# Side-chain edits in a minibinder against PqqA binding protein

Target, PqqA binding protein: MAGPRHISVSEASRPVLPRHAKLKYDETREVWVILAPERVLAPDEIAVEVLQLCNGERSVGDVSDQLAAKYAAPREAILTDVIAMLQDLADKGFLTEAREKTS

Starting minibinder: PPAELLSPAERRERFLRRNRAAANMKVYELPPGFPLSPAAWDNLDAWWDSPIYQAELDEGFRRLRQ

Co-folded model of the target and the binder:
Amino acid sequence: MAGPRHISVSEASRPVLPRHAKLKYDETREVWVILAPERVLAPDEIAVEVLQLCNGERSVGDVSDQLAAKYAAPREAILTDVIAMLQDLADKGFLTEAREKTS
Amino acid sequence: PPAELLSPAERRERFLRRNRAAANMKVYELPPGFPLSPAAWDNLDAWWDSPIYQAELDEGFRRLRQ
């Protein structure tokens, strides 16, 4: 079994949902879901908050800075947990690296 | 208690604890070939309300809870 084709998440990564995945709020069930053609992932509330900041422009470090400021929390604790969460999503195929922007 | 009843400091502590506990998010696999069409995927909002899609979501959530 070959390893999955996924990114390794680091502080410098600029993650984004891949084009085949959509973050959608389910108003009937009052939860967020991540939809893919053959799978549905049930993210928790914190994962949703993290993913909403992952717009392909922000690095994981930037995301962690914003969450640490918002929650008045130690940045390194936030960073460690954000990396672990995003790595789990990447391993499941629900995260990719934004294309490099060059002009 | 629900998050809206917590102080800012309590929400911070819940974030730190919950983020660690949420490392294993659950995935429901849809039946093979469903949804099949790129057009259906491009029109997900219209597909979302279909009884067939909603029935699969209900089953998926039930399986995720066990």

All structures and binding effects described here were predicted by computation rather than measured.

## Round 1

The starting design served as the first template, the best design so far. Editing arginine 20 to tyrosine and tryptophan 41 to histidine left predicted affinity about the same. Neither version could be placed reliably on the target, so no contacts explained the result.

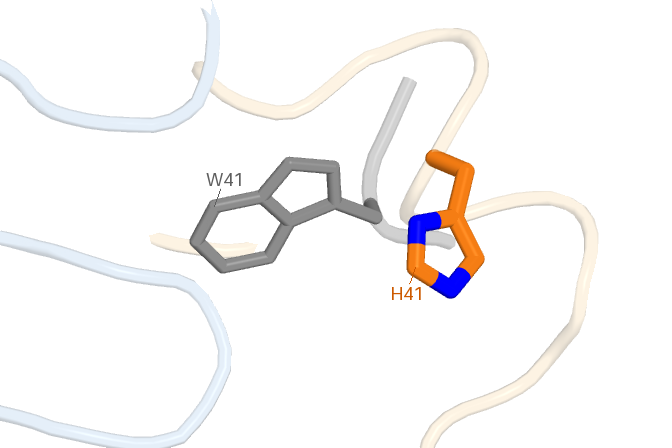
Tryptophan 41 to histidine, with the old binder overlaid on the new pose, the old side chain gray and the new orange; target residues, blue elsewhere, are too distant to appear. Each close-up shows one of several predicted models, with close polar atoms joined by dashes; the text counts only contacts that most of the models share.

## Round 2

Lysine 26 to leucine with leucine 44 to tyrosine was predicted to leave binding essentially unchanged. The binder's placement remained uncertain, and neither edit was kept.

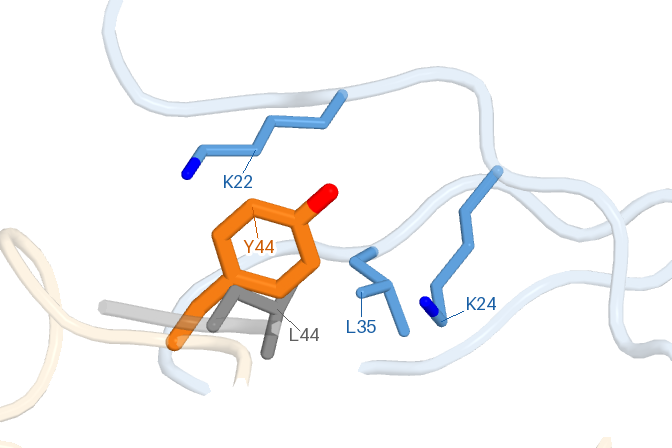
Leucine 44 to tyrosine, with target Lys22, Lys24 and Leu35.

## Round 3

Following phenylalanine 15 to tyrosine and leucine 44 to tryptophan, the binder was expected to bind about as strongly as before. Tyr15 lay against target Ile46, Tyr71 and Ile78, and Trp44 against target Lys22 and Leu35. These plausible contacts brought no clear advantage, and the template stood.

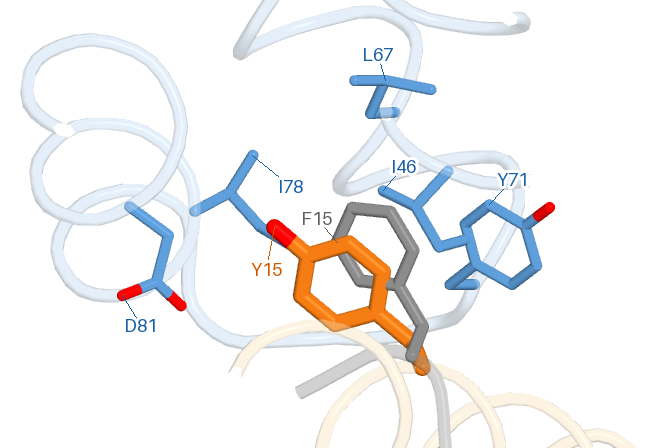
Phenylalanine 15 to tyrosine, with target Ile46, Leu67, Tyr71 and Ile78.

## Round 4

Versus the template, aspartate 45 to histidine with aspartate 58 to valine was predicted to bind worse. The pair removed two negative charges, but without a dependable pose for either version, contacts could not explain the loss. Both aspartates stayed.

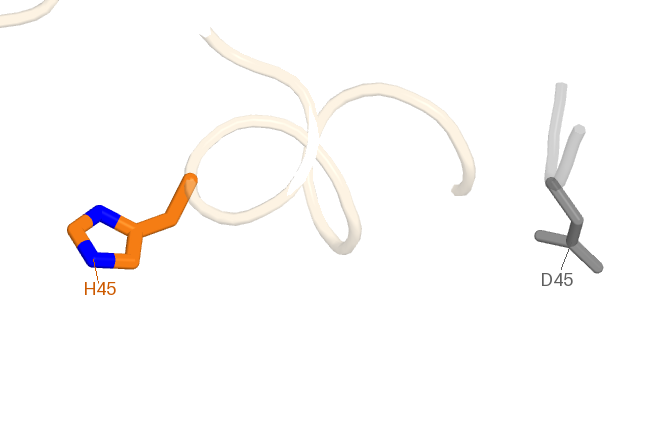
Aspartate 45 to histidine, with the old binder overlaid on the new pose and no target residue in range.

## Round 5

With leucine 30 edited to phenylalanine, affinity was expected to increase. Whereas the template had no settled pose, Phe30, in a binder loop, rested on target Pro37, Glu38, Arg39 and Val40 and made a backbone hydrogen bond with Glu38. The broader ring probably helped seat the loop along this stretch. The variant became the template.

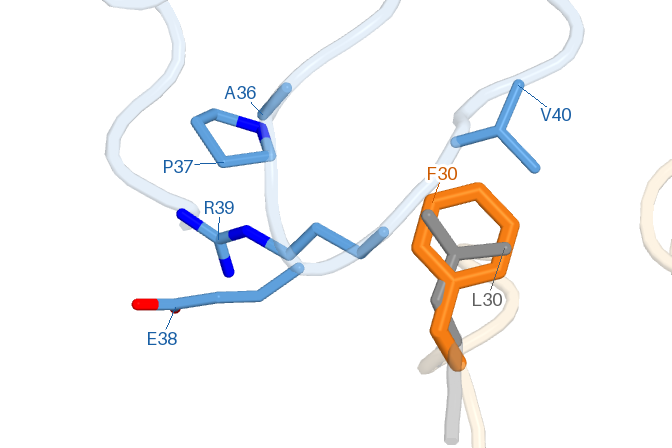
Leucine 30 to phenylalanine, with target Ala36 through Val40.

## Round 6

After leucine 44 to isoleucine and aspartate 58 to arginine, predicted affinity was roughly retained. Binder position 44 exchanged target Leu35 for Lys22. Arg58 replaced a salt bridge to target Arg29 with a nearby like charge, and binder Gln54 lost its hydrogen bond there. The contacts did not explain why this was tolerated, and neither edit was kept.

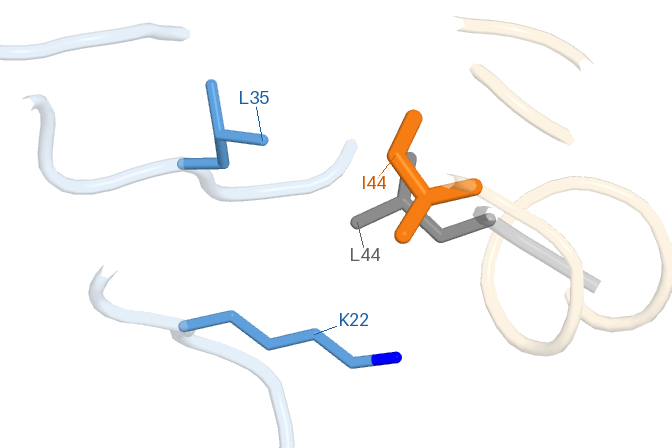
Leucine 44 to isoleucine, with target Lys22 and Leu35.

## Round 7

Tryptophan 47 to phenylalanine, in the binder's third helix, was predicted to strengthen binding. Trp47 had no steady partner, whereas Phe47 met target Pro37, suggesting that the smaller ring fitted the proline better. Nearby contacts rearranged: binder Phe30 left Pro37, while binder Leu36 and Leu44 reached target Glu38 and His20, respectively. The edit was carried forward.

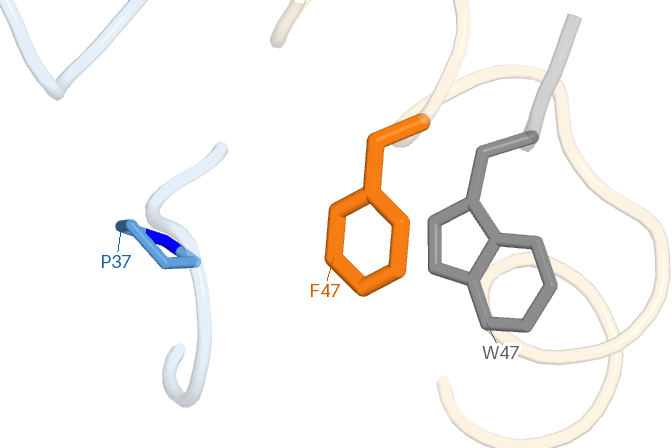
Tryptophan 47 to phenylalanine, with target Pro37.

## Round 8

Following tryptophan 41 to tyrosine and phenylalanine 61 to leucine, the binder was modelled as binding more strongly. Tyr41 kept target Pro37 but gave up His20, and Leu61 kept target Val33 but gave up Arg29 and Val31. Contacts alone did not explain the gain, although smaller side chains may have eased crowding. Both edits entered the template, their contributions unresolved.

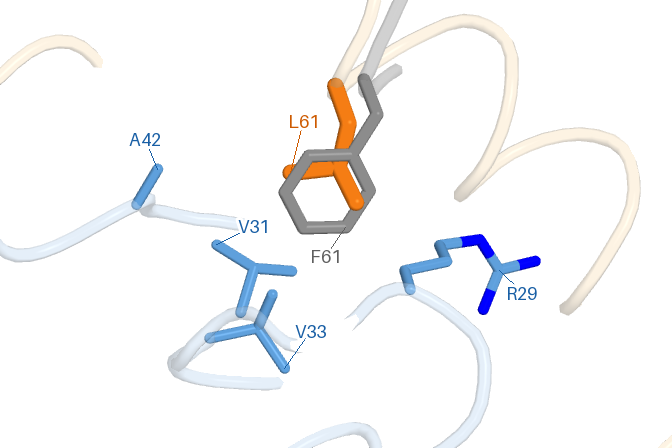
Phenylalanine 61 to leucine, with target Arg29, Val31, Val33 and Ala42.

## Round 9

Versus the template, arginine 11 to lysine with asparagine 19 to leucine, both in the first helix, was predicted to bind far better. Lys11 only grazed target Tyr71, where Arg11 had rested. Asn19 had hydrogen-bonded to the backbone of target Asp81, whereas Leu19 nestled among target Ile46, Ile78, Asp81 and Val82. Binder Arg20 also gained a salt bridge to Asp81.

Covering this largely nonpolar patch with leucine was a plausible cause, though neither edit was tested alone. Both were kept.

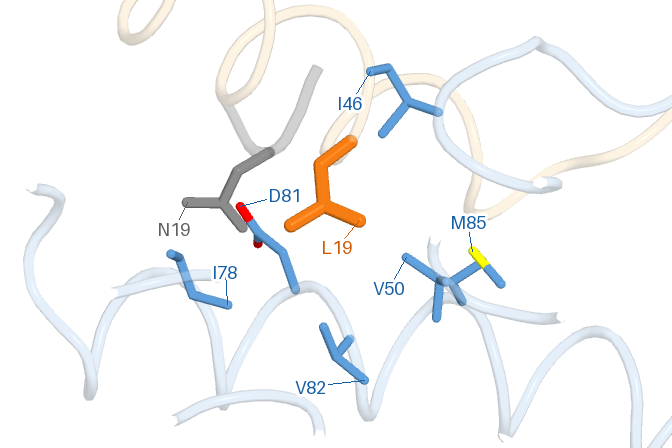
Asparagine 19 to leucine, with the old binder overlaid on the new pose beside target Ile46, Ile78, Asp81 and Val82.

## Round 10

With alanine 23 to arginine and serine 37 to threonine, affinity was expected to stay about level. Arg23 preserved the contact with target Ala84 and added a salt bridge to Asp81, perhaps of little value because binder Arg20 already paired with that charge. Binder position 37 had no steady partner in either form. The template stood.

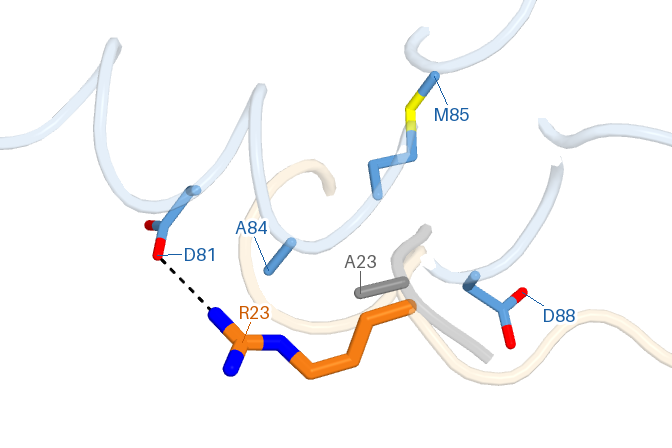
Alanine 23 to arginine, with target Asp81, Ala84, Met85 and Asp88.

## Round 11

Alanine 22 to glutamine with tyrosine 41 to methionine roughly retained predicted affinity. The two positions still touched target Met85 and Pro37, respectively, and Gln22 added a hydrogen bond to target Asp44. Losses elsewhere, including binder Phe47's contact with Pro37, may have offset the gains. Neither edit was kept.

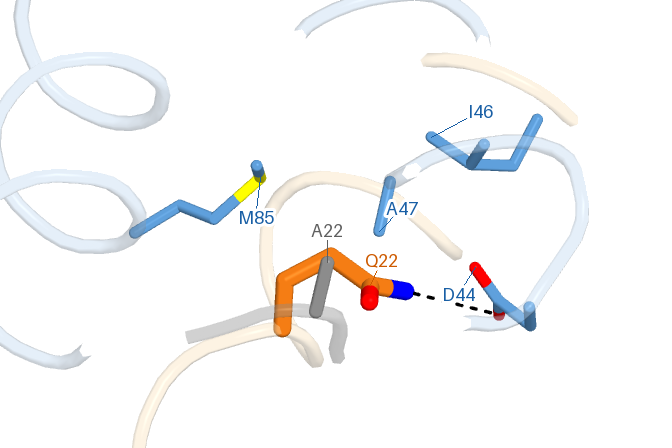
Alanine 22 to glutamine, with target Asp44, Ile46, Ala47 and Met85.

## Round 12

Tyrosine 53 to lysine, in the fourth helix, was predicted to weaken binding greatly. Tyr53 had covered target Leu35 and Pro37 and hydrogen-bonded to the backbone of Ala36, but Lys53 made no lasting contact. A flexible, charged chain apparently could not replace a ring offering both a nonpolar face and a well-placed hydroxyl. Tyrosine stayed.

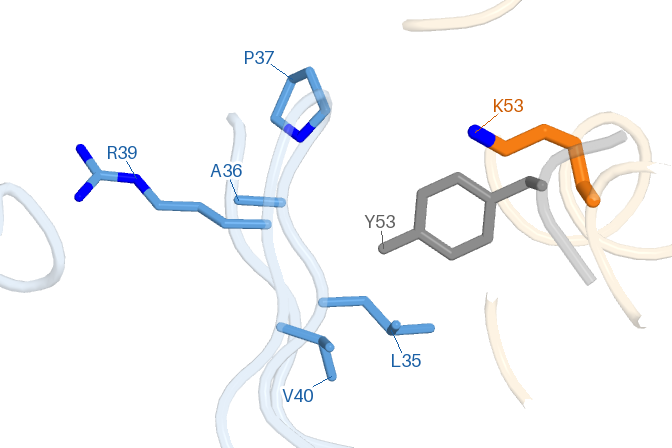
Tyrosine 53 to lysine, with target Leu35, Ala36 and Pro37.

## Round 13

Following leucine 57 to glutamate and aspartate 58 to leucine, the binder was expected to bind far more weakly. Leu57 had lain against target Arg29, Leu35 and Val40, while Asp58 formed a salt bridge with Arg29. Neither replacement held a steady contact, and the pose shifted. Because round 6 had tolerated losing that bridge, putting a charge at nonpolar position 57 seemed the likelier cause. The pair was discarded.

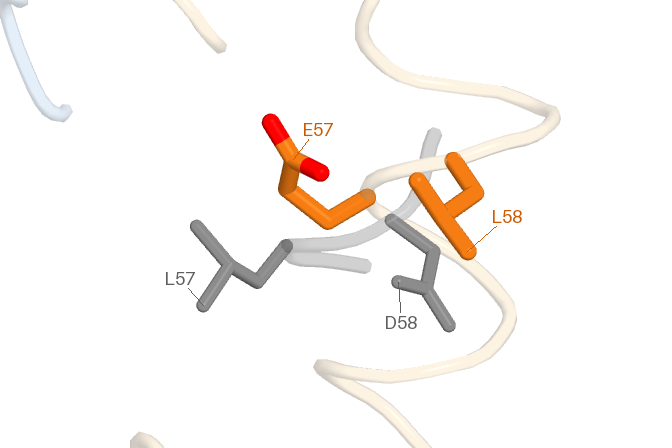
Leucine 57 to glutamate and aspartate 58 to leucine, with the old binder overlaid on the new pose and no target residue in range.

## Round 14

Versus the template, alanine 23 to methionine was predicted to bind about equally well. Met23 reached target Asp81 in addition to Ala84, but binder Leu19 lost target Ile78. As with arginine, extra length here seemed to offer little, and alanine stayed.

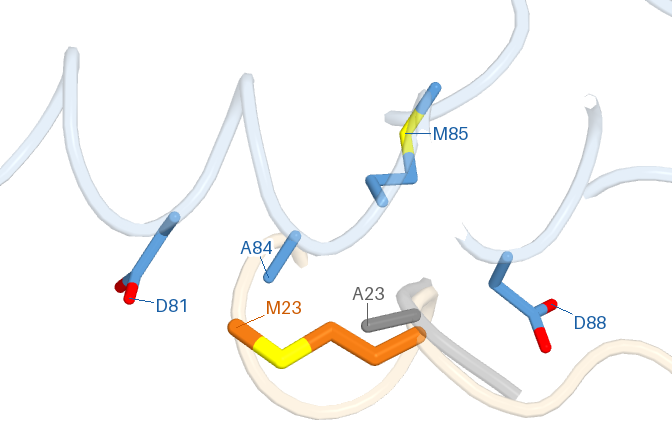
Alanine 23 to methionine, with target Asp81, Ala84, Met85 and Asp88.

## Round 15

With tyrosine 28 to methionine and glutamate 29 to tryptophan, both in the binder's strand, affinity was expected to decrease. Met28 kept the backbone hydrogen bond to target Val40 but lost the tyrosine's packing there. Trp29 touched target Glu38 as well as Arg39, while binder Leu36 lost target Pro37 and Glu38. The added bulk apparently did not repay the lost packing, and both edits were dropped.

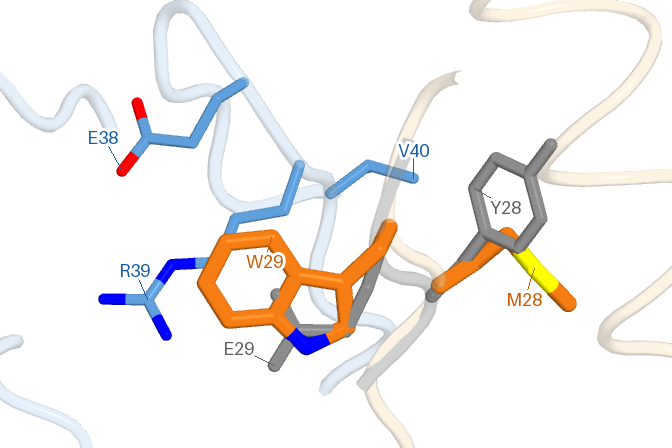
Tyrosine 28 to methionine and glutamate 29 to tryptophan, with target Glu38, Arg39 and Val40.

## Round 16

After arginine 20 to glutamate and tyrosine 53 to asparagine, predicted affinity was greatly diminished. Glu20 forfeited the salt bridge to target Asp81, and Asn53 lost the tyrosine's hold on target Leu35, Ala36 and Pro37. As in round 12, binder Trp48 also lost contacts, suggesting that Tyr53 helped position it. Either edit could have contributed, and neither was kept.

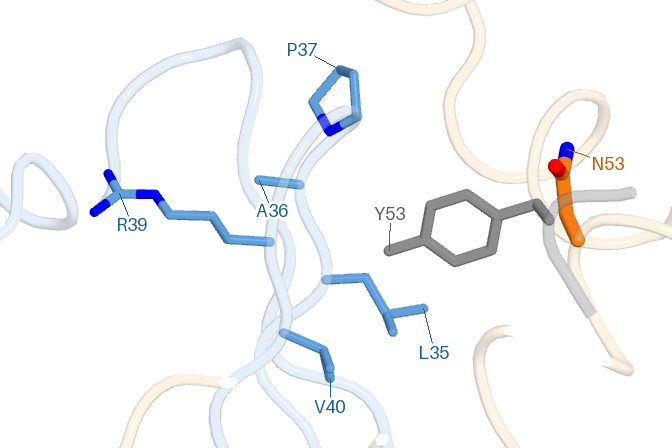
Tyrosine 53 to asparagine, with target Leu35, Ala36 and Pro37.

## Round 17

Lysine 26 to leucine, this time alone, was predicted to leave binding essentially unchanged. Either residue in this binder loop merely brushed target Val40, Leu41 and Ala42, which probably made its chemistry unimportant. The template stood.

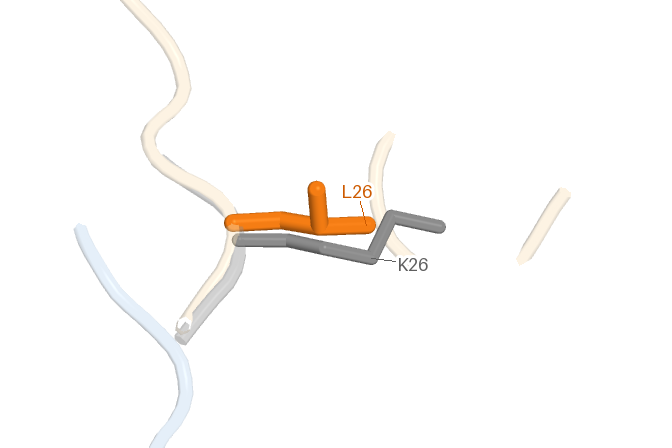
Lysine 26 to leucine, with no target residue close enough to be drawn.

## Round 18

Following aspartate 45 to glutamine and tryptophan 48 to glutamate, both in the third helix, the binder was modelled as binding far more weakly. Gln45 lost the salt bridge to target Lys22. Trp48 had spanned target His20, Ala21, Lys22, Leu35 and Ala36, hydrogen-bonding to the Ala36 backbone. Glu48 kept only Lys22 and Leu35 of these and formed salt bridges with target Lys22 and Lys24, while binder Asp49 lost its own to Lys24. The new ion pairs seemingly just replaced old ones, leaving the loss of the indole uncompensated. The pair was discarded.

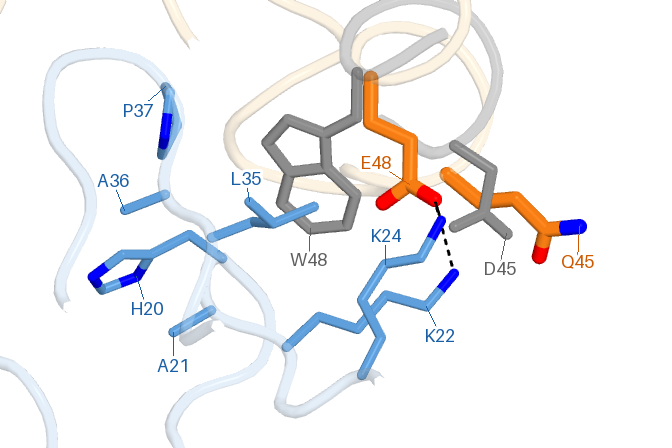
Tryptophan 48 to glutamate and aspartate 45 to glutamine, with target His20, Lys22, Lys24, Leu35 and Ala36.

## The final design and what the target favored

The best design was the template from round 9, predicted to bind far better than the start, with a confidently modelled interface. It carried Lys11, Leu19, Phe30, Tyr41, Phe47 and Leu61.

Final minibinder: PPAELLSPAEKRERFLRRLRAAANMKVYEFPPGFPLSPAAYDNLDAFWDSPIYQAELDEGLRRLRQ

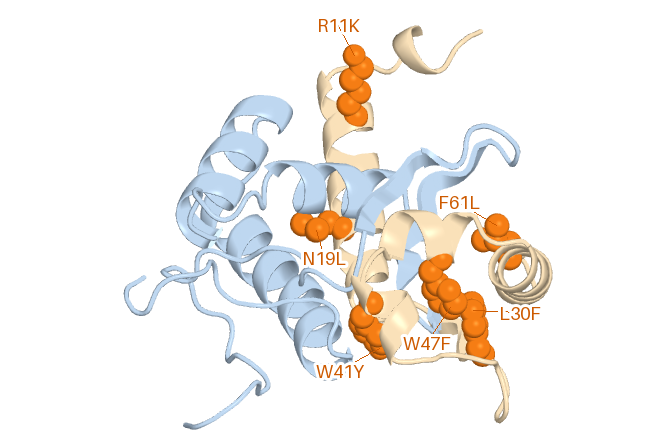
The final complex, with the target pale blue, the binder pale orange and side chains differing from the start as orange spheres.

The predictions favored aromatic and nonpolar cover over the target's Leu35 to Val40 stretch, supplied by binder Phe30, Phe47, Trp48, Tyr53 and Leu57. Trp48 and Tyr53 also hydrogen-bonded to the backbone of target Ala36, while binder Tyr28 and Phe30 paired backbone to backbone with target Val40 and Glu38. At a second patch, around target Ile46 and Ile78, the favored design placed hydrophobic Phe15 and Leu19. Complementary charges bordered these patches, with binder arginines facing target Glu45 and Asp81, and binder aspartates facing target Lys22, Lys24 and Arg29.

The predictions most disfavored variants that put charged or small polar side chains at binder positions 48, 53 or 57. Bulk alone was no advantage: the favored design had smaller residues than the start at 41, 47 and 61, and longer ones at 22 and 23 brought no clear predicted gain.